How can a small protein grip a surface where oily side chains sit among charges and exposed backbone? Covering nonpolar groups releases water, but burying a polar group is costly unless it finds a new partner. That is the problem at this site, a patchwork of helix, strand and loop on a YlxR domain-containing protein from an unclassified Arthrobacter.

Target sequence: MAAQDSSAHAELTLPNPAVRTCIGCRKATARDQLIRLVRSTNGTGETVALVDVQARMPGRGAWLHPGLECWRLAIKRRAIGRALPGVTNVHAVELFAEEGLPTQA

The binder is a 120-residue nanobody, with binding loops CDR1, CDR2 and CDR3.

Starting design: QVQLQESGGGLVQPGGSLRLSCAASGLTRGIYIMSWYRQAPGKERELVATTYLSSPATQYADSVKGRFTISRDNAKNTVSLQMNSLKPEDTAVYYCNLLDVRNGIVEEYWGQGTQVTVSS

The predicted pose of the binder on its target:
């Protein structure tokens, strides 16, 4: 929870129910600056992670900064399955990381 | 440009079935998420079912699980909603929704809606 020396901001010092922790980098951030993932099922009964672009889907959410580094870390470290128990398929998240995230020039 | 055409609404008795369809045109390369929403009189619009065109994943509102099935025909870029065991509380205007997501930009498209009325 302590601010990291290299770019931390103090917004977390106030209780704010609209703050979530990015599952990639583990930093607490305003919810409107994060992309939501949710758990669902596919047509074969597999438990999957989906990207909830507008934060409208029901259920427990996991949250990521809209940058490839946080998504790559979450996928590599299997943080999605820890945050959304039972998820065994992250294919939709991987596709989103390839095409849906902002690109940095 | 993306256009959505909905069809299949109507009046049915409780326990009946309807099949809604939404045909999308003007799609190019990208991530497309298609959903059905509904809005009953005096209520907020709510998500009913969602599917990804690029991945075989679906999600349903709890109130329709087991009764409604969303399906895709990727050759025609069409999403259908099979509604079985209809109840009066399913009465609403049903809207097709498409999200076109590219490089962090989200464009949202809506159909004009189709009325579903479940009444004895």
């Amino acid at each position: 929870m302590a601010a990291q020396d290299s770019s931390a901001h103090a917004e977390l010092t106030l209780p704010n129910p609209a703050v979530r922790t990015c599952i990639g980098c583990r930093k607490a951030t305003a919810r409107d600056q994060l992309i939501r993932l949710v758990r669902s099922t596919n047509g074969t009964g597999e438990t999957v992670a989906l990207v909830d672009v507008q934060a409208r889907m029901p259920g427990r959410g996991a949250w990521l900064h809209p940058g490839l580094e946080c998504w790559r870390l979450a996928i590599k470290r299997r943080a999605i399955g820890r945050a959304l128990p039972g998820v065994t398929n992250v294919h939709a998240v991987e596709l989103f990381a390839e095409e849906g995230l902002p690109t940095q020039a | 440009q993306v256009q959505l055409q909905e069809s299949g609404g109507g009046l049915v008795q409780p326990g009946g079935s309807l099949r809604l369809s939404c045909a999308a045109s003007g799609l190019t390369r990208g991530i497309y998420i298609m959903s059905w929403y509904r809005q009953a009189p005096g209520k907020e619009r709510e998500l009913v079912a969602t599917t990804y065109l690029s991945s075989p994943a679906t999600q349903y509102a709890d109130s329709v699980k087991g009764r409604f099935t969303i399906s895709r025909d990727n050759a025609k870029n069409t999403v259908s909603l099979q509604m079985n065991s209809l109840k009066p509380e399913d009465t609403a205007v049903y809207y097709c929704n498409l999200l076109d997501v590219r490089n962090g930009i989200v464009e949202e498209y809506w159909g004009q809606g189709t009325q579903v009325t479940v009444s004895s």

Both chains are numbered sequentially, with no antibody numbering scheme. All structures and verdicts on binding come from computed predictions of the interface, not from measurements. Each mutant is made from and compared with the baseline, the best design so far.

## Mutant 1

Q: What does L99W, in CDR3, do to the starting design?

A: Predicted affinity falls. Binder Leu99 rests against target Gln54, whereas the tryptophan mutant cannot be placed reliably on the target. The rigid indole may be too large for a space that suits leucine. Leu99 stays.

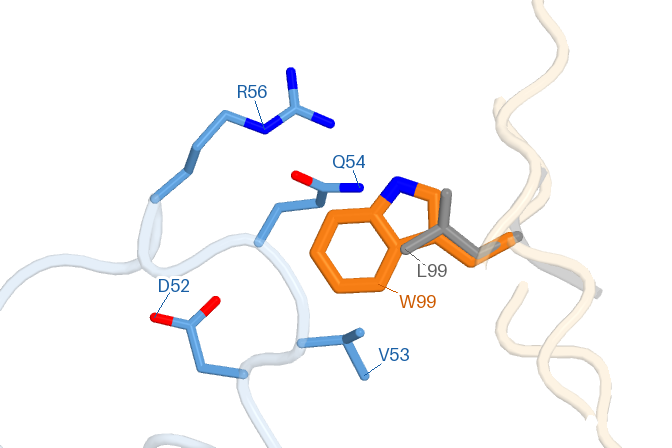
L99W near target Val53, Gln54 and Arg56, with the old side chain gray, the new one orange and target residues blue. The close-ups each come from a single predicted structure, whose polar contacts are dashed; the text follows the consensus of the predictions, so the two can differ.

## Mutant 2

Q: How does S55P, in CDR2, fare?

A: It ranks higher and becomes the baseline. The serine only grazes target Ala92, while proline nestles against His91, Ala92 and Leu95 on that helix. Binder Ile33 also gains contact with target Val53. Proline offers a nonpolar ring and restricts the backbone, and either could help seat the loop.

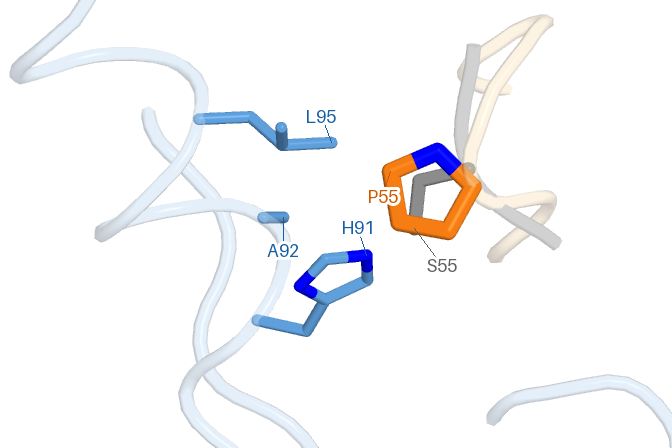
S55P beside target His91, Ala92 and Leu95.

## Mutant 3

Q: What follows from Y52P, also in CDR2?

A: Predicted affinity falls sharply, so Tyr52 stays. The tyrosine lies against target Leu50 and Val51 and hydrogen-bonds to the Val51 backbone. With proline, no dependable pose emerges. In this baseline, the loop apparently cannot absorb the lost contacts or the added backbone constraint.

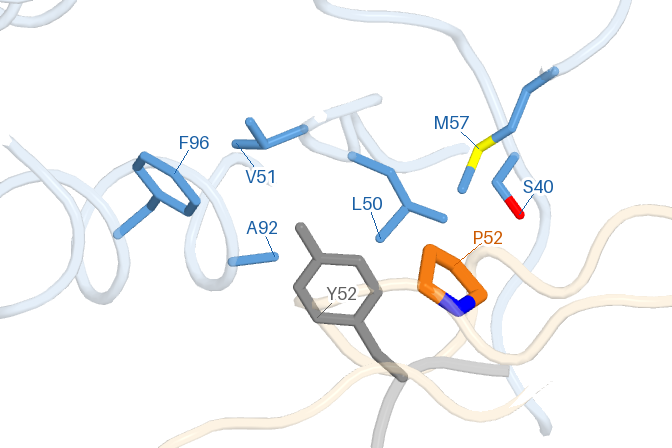
Y52P overlaid on the earlier pose, near target Leu50, Val51 and Phe96.

## Mutant 4

Q: What is the effect of P56D in CDR2?

A: The ranking is essentially unchanged, and the baseline stands. Proline skims target Asn42 and Gly43, whereas aspartate presses against Asn42 and hydrogen-bonds to the Gly43 backbone. The new bond may only repay the cost of taking water from a polar group.

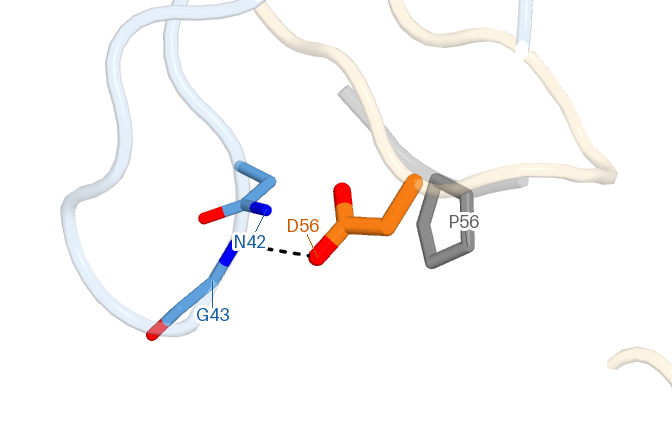
P56D beside target Asn42 and Gly43.

## Mutant 5

Q: How does I31V+P55V+D100N, spanning the CDRs, compare?

A: Predicted affinity holds level, so none is kept. Binder Val31 retains isoleucine's contacts with target Phe96 and Glu99 and adds Leu95. Val55 keeps only Ala92 of proline's partners, and binder position 100 makes no stable contact either way. Binder Tyr52 gains target Ala92 while Ile33 loses target Val53. Gains and losses may cancel.

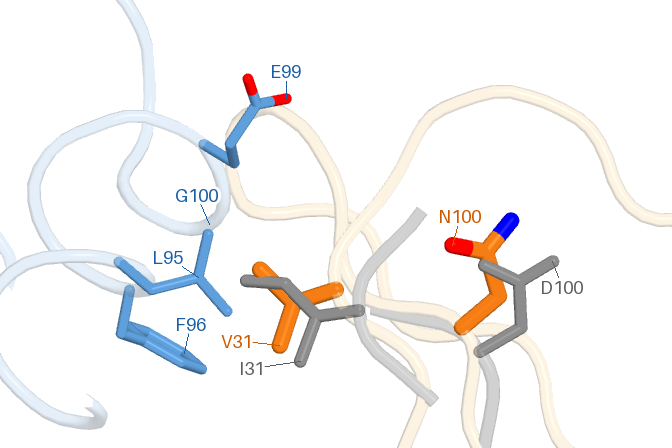
I31V and D100N with target Leu95, Phe96, Glu99 and Gly100.

## Mutant 6

Q: What happens with P56V+N103Y+V106D, in CDR2 and CDR3?

A: This mutant ranks lower and is dropped. In the baseline, binder Pro56 brushes target Asn42 and Gly43, Asn103 pairs its backbone with target Glu99 and touches Thr103, and Val106 has no consistent partner. The mutant's pose is too uncertain to read, so no single substitution can be blamed.

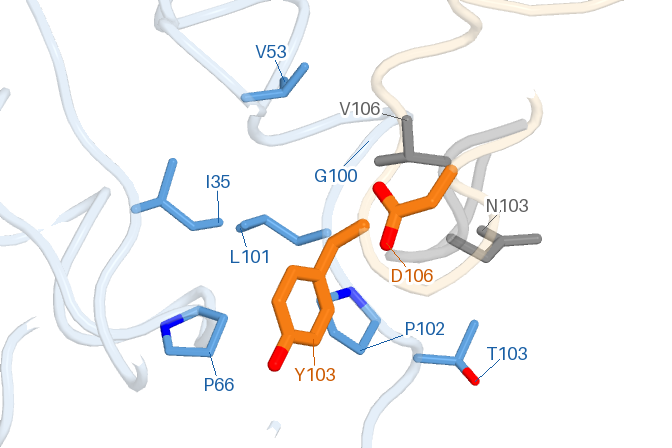
N103Y and V106D overlaid on the earlier pose, near target Val53, Pro102 and Thr103.

## Mutant 7

Q: How does CDR3 respond to G104H?

A: Predicted affinity drops steeply, and no trustworthy pose remains. Binder Gly104 makes a backbone-to-backbone hydrogen bond with target Gly100. So close an approach probably needs glycine's small size or its unusual range of backbone angles. Gly104 stays.

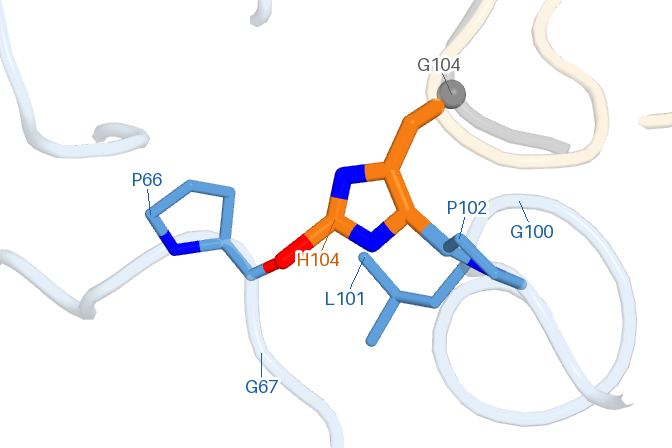
G104H near target Pro66, Gly100 and Pro102.

## Mutant 8

Q: Where does S54T+P56D+N103S, in CDR2 and CDR3, rank?

A: Higher, and all three carry forward. Binder Thr54 lightly touches target Leu95, where serine had no lasting contact. Asp56 again engages target Asn42 and the Gly43 backbone. Ser103 keeps the backbone bond to target Glu99 but loses Thr103. Elsewhere, binder Ile31 reaches target Leu95 and Thr58 adds a hydrogen bond to the target Thr41 backbone. P56D alone was neutral, so the gain seems to need at least one of its companions.

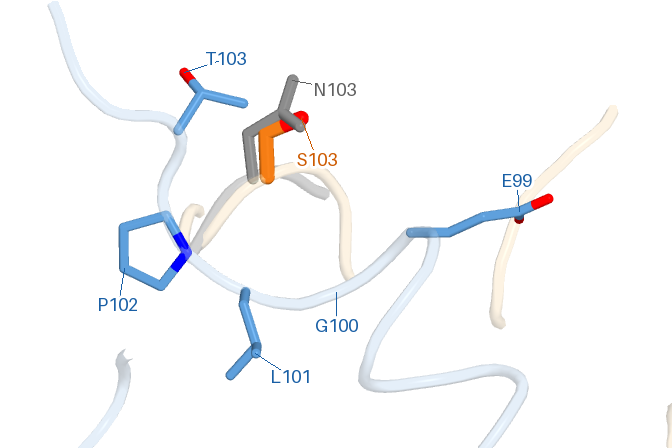
N103S beside target Glu99 through Thr103.

## Mutant 9

Q: What does D56S+T58D+S103A do to the same loops?

A: It ranks far lower and is discarded. Binder Ser56 loses the bond to target Gly43 and only grazes Asn42. Asp58 gives up threonine's hydrogen bonds to target Thr41, merely skimming it and Ser40. Ala103 preserves the backbone bond to target Glu99, while binder Ile33 and Leu99 lose target Val53. Disrupted pairing with the target strand is a plausible cause, though no substitution is isolated.

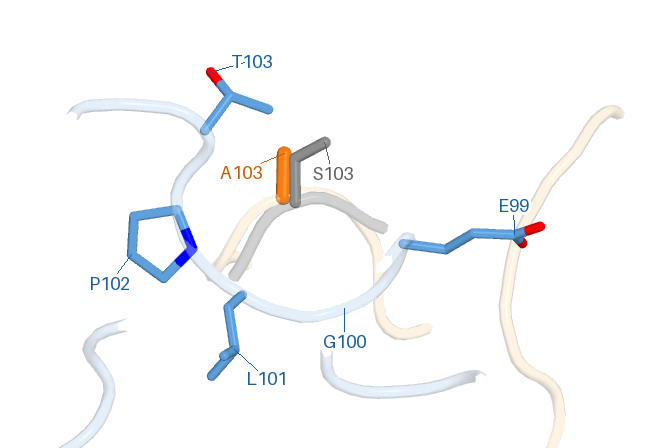
S103A beside target Glu99 through Thr103.

## Mutant 10

Q: What comes of Y32N+S103R, in CDR1 and CDR3?

A: Predicted affinity rises, giving a new baseline. Binder position 32 has no persistent contact before or after. Arg103 keeps the backbone bond to target Glu99 and reaches target Thr103, while binder Ile33 loses target Val53. A positive charge might suit the neighborhood of Glu99, but no salt bridge appears, and either substitution could be responsible.

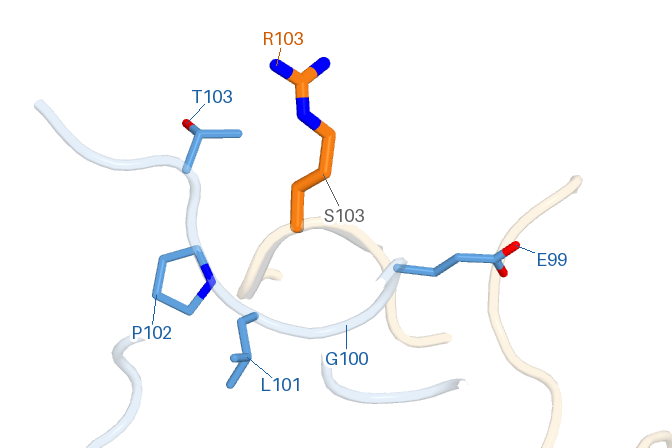
S103R beside target Glu99 through Thr103.

## Mutant 11

Q: How does Q59V+V101S+R103H, in CDR2 and CDR3, perform?

A: Predicted affinity falls, and the baseline stands. Binder Val59 loses glutamine's hydrogen bond to the target Arg39 backbone, keeps Ser40 and Met57, and adds Leu50 and Pro58. Binder Val101 fits against target Val53, Phe96 and Gly100, which serine only brushes. His103 retains arginine's contacts. Putting a small polar residue on that oily patch is a likely cost, though untested alone.

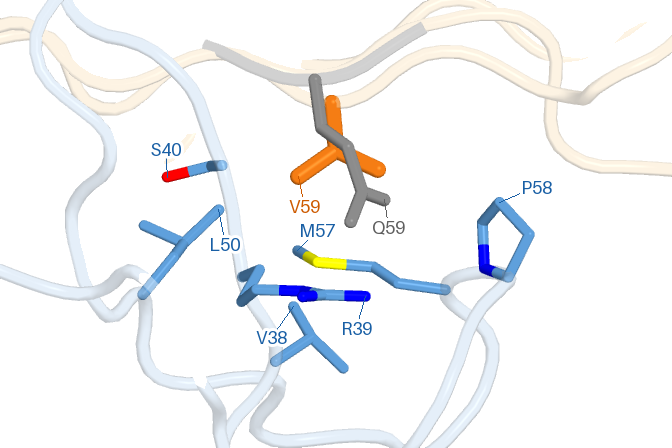
Q59V near target Arg39, Ser40, Leu50, Met57 and Pro58.

## Mutant 12

Q: What about P55V+R102Y, in CDR2 and CDR3?

A: The ranking hardly moves, and neither is adopted. Binder Val55 meets target His91 and Ala92 just as proline does here. Binder position 102 stays at the fringe of target Glu99 and Gly100, whether arginine or tyrosine. Both positions appear to allow some variety.

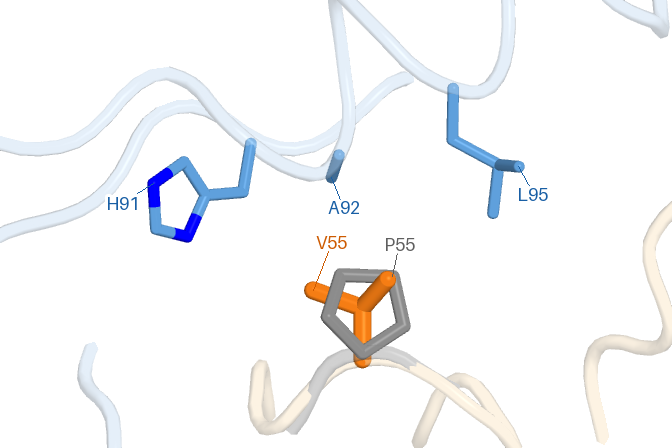
P55V beside target His91, Ala92 and Leu95.

## Mutant 13

Q: What does Q59E, in CDR2, change?

A: Predicted affinity falls a long way, so Gln59 stays. Glutamate still touches target Met57 but trades the hydrogen bond to the Arg39 backbone for one to Ser40. Binder Asp56 loses target Asn42 and Gly43, and Thr58 loses its backbone pairing with target Thr41. The two side chains are similar in size, so a partly buried negative charge may be what unsettles this stretch.

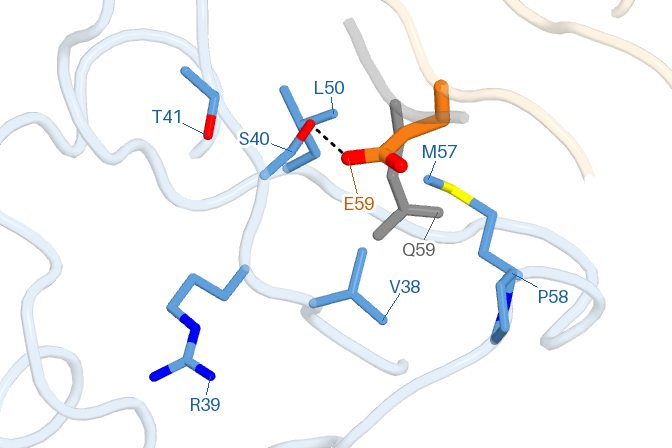
Q59E near target Arg39, Ser40, Thr41 and Met57.

## Mutant 14

Q: How does Y52P fare on the present baseline?

A: It ranks higher and is kept. Proline maintains contact with target Leu50 but gives up the bond to the Val51 backbone. Binder Pro55 regains target Leu95, and Arg103 loses target Thr103. These contacts hardly explain the reversal from mutant 3. The baseline has since changed at positions 32, 54, 56 and 103, and removing the proline at 56 may have let CDR2 accommodate one at 52.

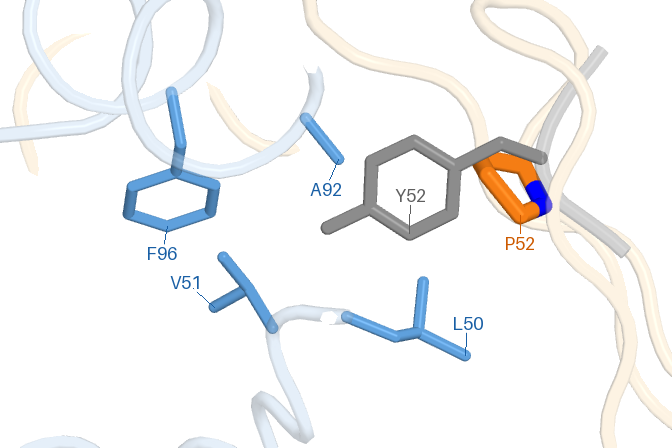
Y52P near target Leu50, Val51, Ala92 and Phe96.

## Mutant 15

Q: What results from R29K+P52G+R103I, across the CDRs?

A: It ranks much lower, has no reliable pose and is set aside. In the baseline, binder Arg29 grazes target Glu99, Pro52 lies against target Leu50, and Arg103 bonds to the Glu99 backbone. Glycine could loosen CDR2, or branched isoleucine could distort CDR3, but the effects cannot be separated.

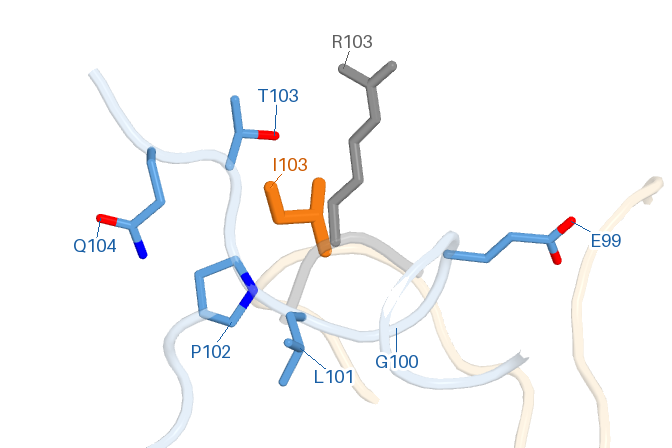
R103I overlaid on the earlier pose, near target Glu99 through Gln104.

## Mutant 16

Q: Where does I33L+P55D+Q59L, in CDR1 and CDR2, land?

A: Predicted affinity is about the same, so the baseline remains. Binder position 33 moves from skimming target Val51 and Val53 to contacting Met57. Asp55 loses proline's helix contacts. Leu59 forfeits the bond to target Arg39 but covers Ser40, Met57 and Pro58. Binder Thr54 and Ala57 settle against target Leu95 and Asn42, respectively, while Thr58 loses a bond to target Thr41 and Val101 loses target Val53. Evidently the Arg39 bond and the contacts of Pro55 can be spared in this combination.

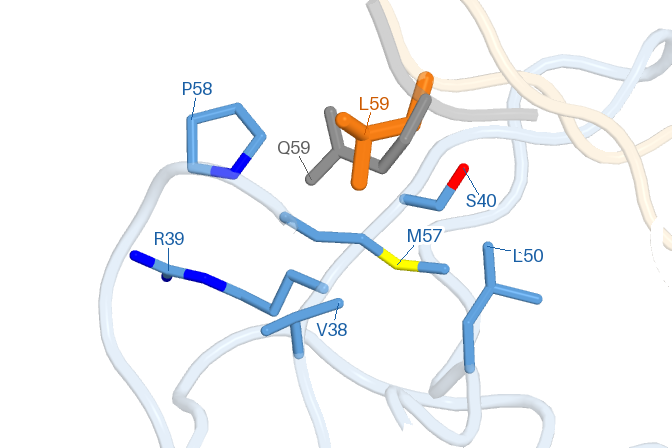
Q59L near target Arg39, Ser40, Met57 and Pro58.

## Mutant 17

Q: What is the outcome of E108W in CDR3?

A: Predicted affinity plunges, and Glu108 stays. The glutamate forms a salt bridge with target Arg56, while the tryptophan mutant finds no convincing pose. Lost charge pairing, added bulk or both probably account for this.

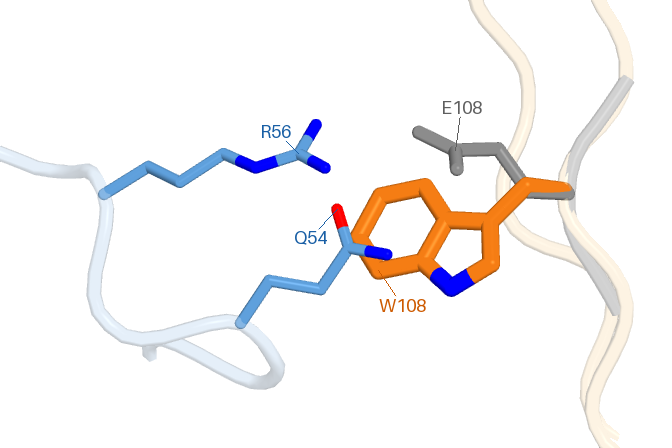
E108W overlaid on the earlier pose, near target Gln54 and Arg56.

## Mutant 18

Q: How does A57Q, in CDR2, compare?

A: It ranks far lower and is not kept. Binder Ala57 sits lightly among target Ser40, Thr41, Asn42, Val48 and Leu50. Glutamine instead leans on Leu50 and Ala92. Binder Leu53 gains target Leu95, but Pro55 loses target His91 and Ala92, and Thr50 loses target Met57. The longer side chain seems to push CDR2 out of position.

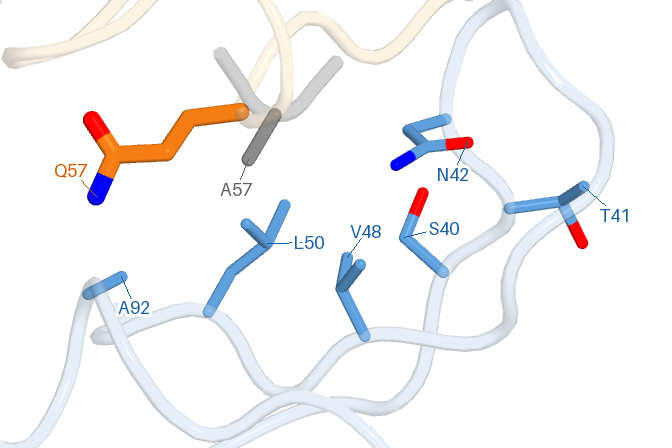
A57Q near target Ser40, Val48, Leu50 and Ala92.

## What this target wants

The best design is mutant 14, which carries Y32N+Y52P+S54T+S55P+P56D+N103R. It ranks far higher than the start, with a confidently predicted interface.

Final design: QVQLQESGGGLVQPGGSLRLSCAASGLTRGINIMSWYRQAPGKERELVATTPLTPDATQYADSVKGRFTISRDNAKNTVSLQMNSLKPEDTAVYYCNLLDVRRGIVEEYWGQGTQVTVSS

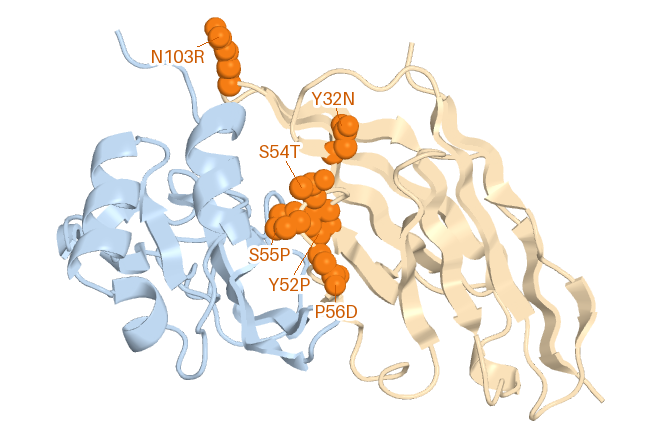
The final complex, with the target pale blue, the binder pale orange and side chains that differ from the start as orange spheres.

The predictions favor a binder that pairs with the target's backbone at both CDR2 and CDR3. In CDR2, they favor small Ala57, Thr58 bonded to target Ser40 and Thr41, and an uncharged residue at 59 against target Met57. Asp56 fits the target's Asn42–Gly43 turn, though it brings no gain alone. Pro55 suits the target helix but can be replaced, and Pro52 helps only in the right surrounding sequence.

In CDR3, the predictions favor Gly104 against target Gly100 and a backbone bond from position 103 to target Glu99, which several side chains permit. Medium-sized nonpolar residues at binder 31, 99 and 101 cover target Val53, Gln54 and Phe96. Acidic Glu108 and framework Tyr37 hold target Arg56, while binder Leu47 and Thr50 flank target Met57.

The substitutions to avoid, by these predictions, add bulk at binder 57, 99 or 104, put negative charge at 59 and possibly 58, or replace the acid at 108 with a large aromatic ring.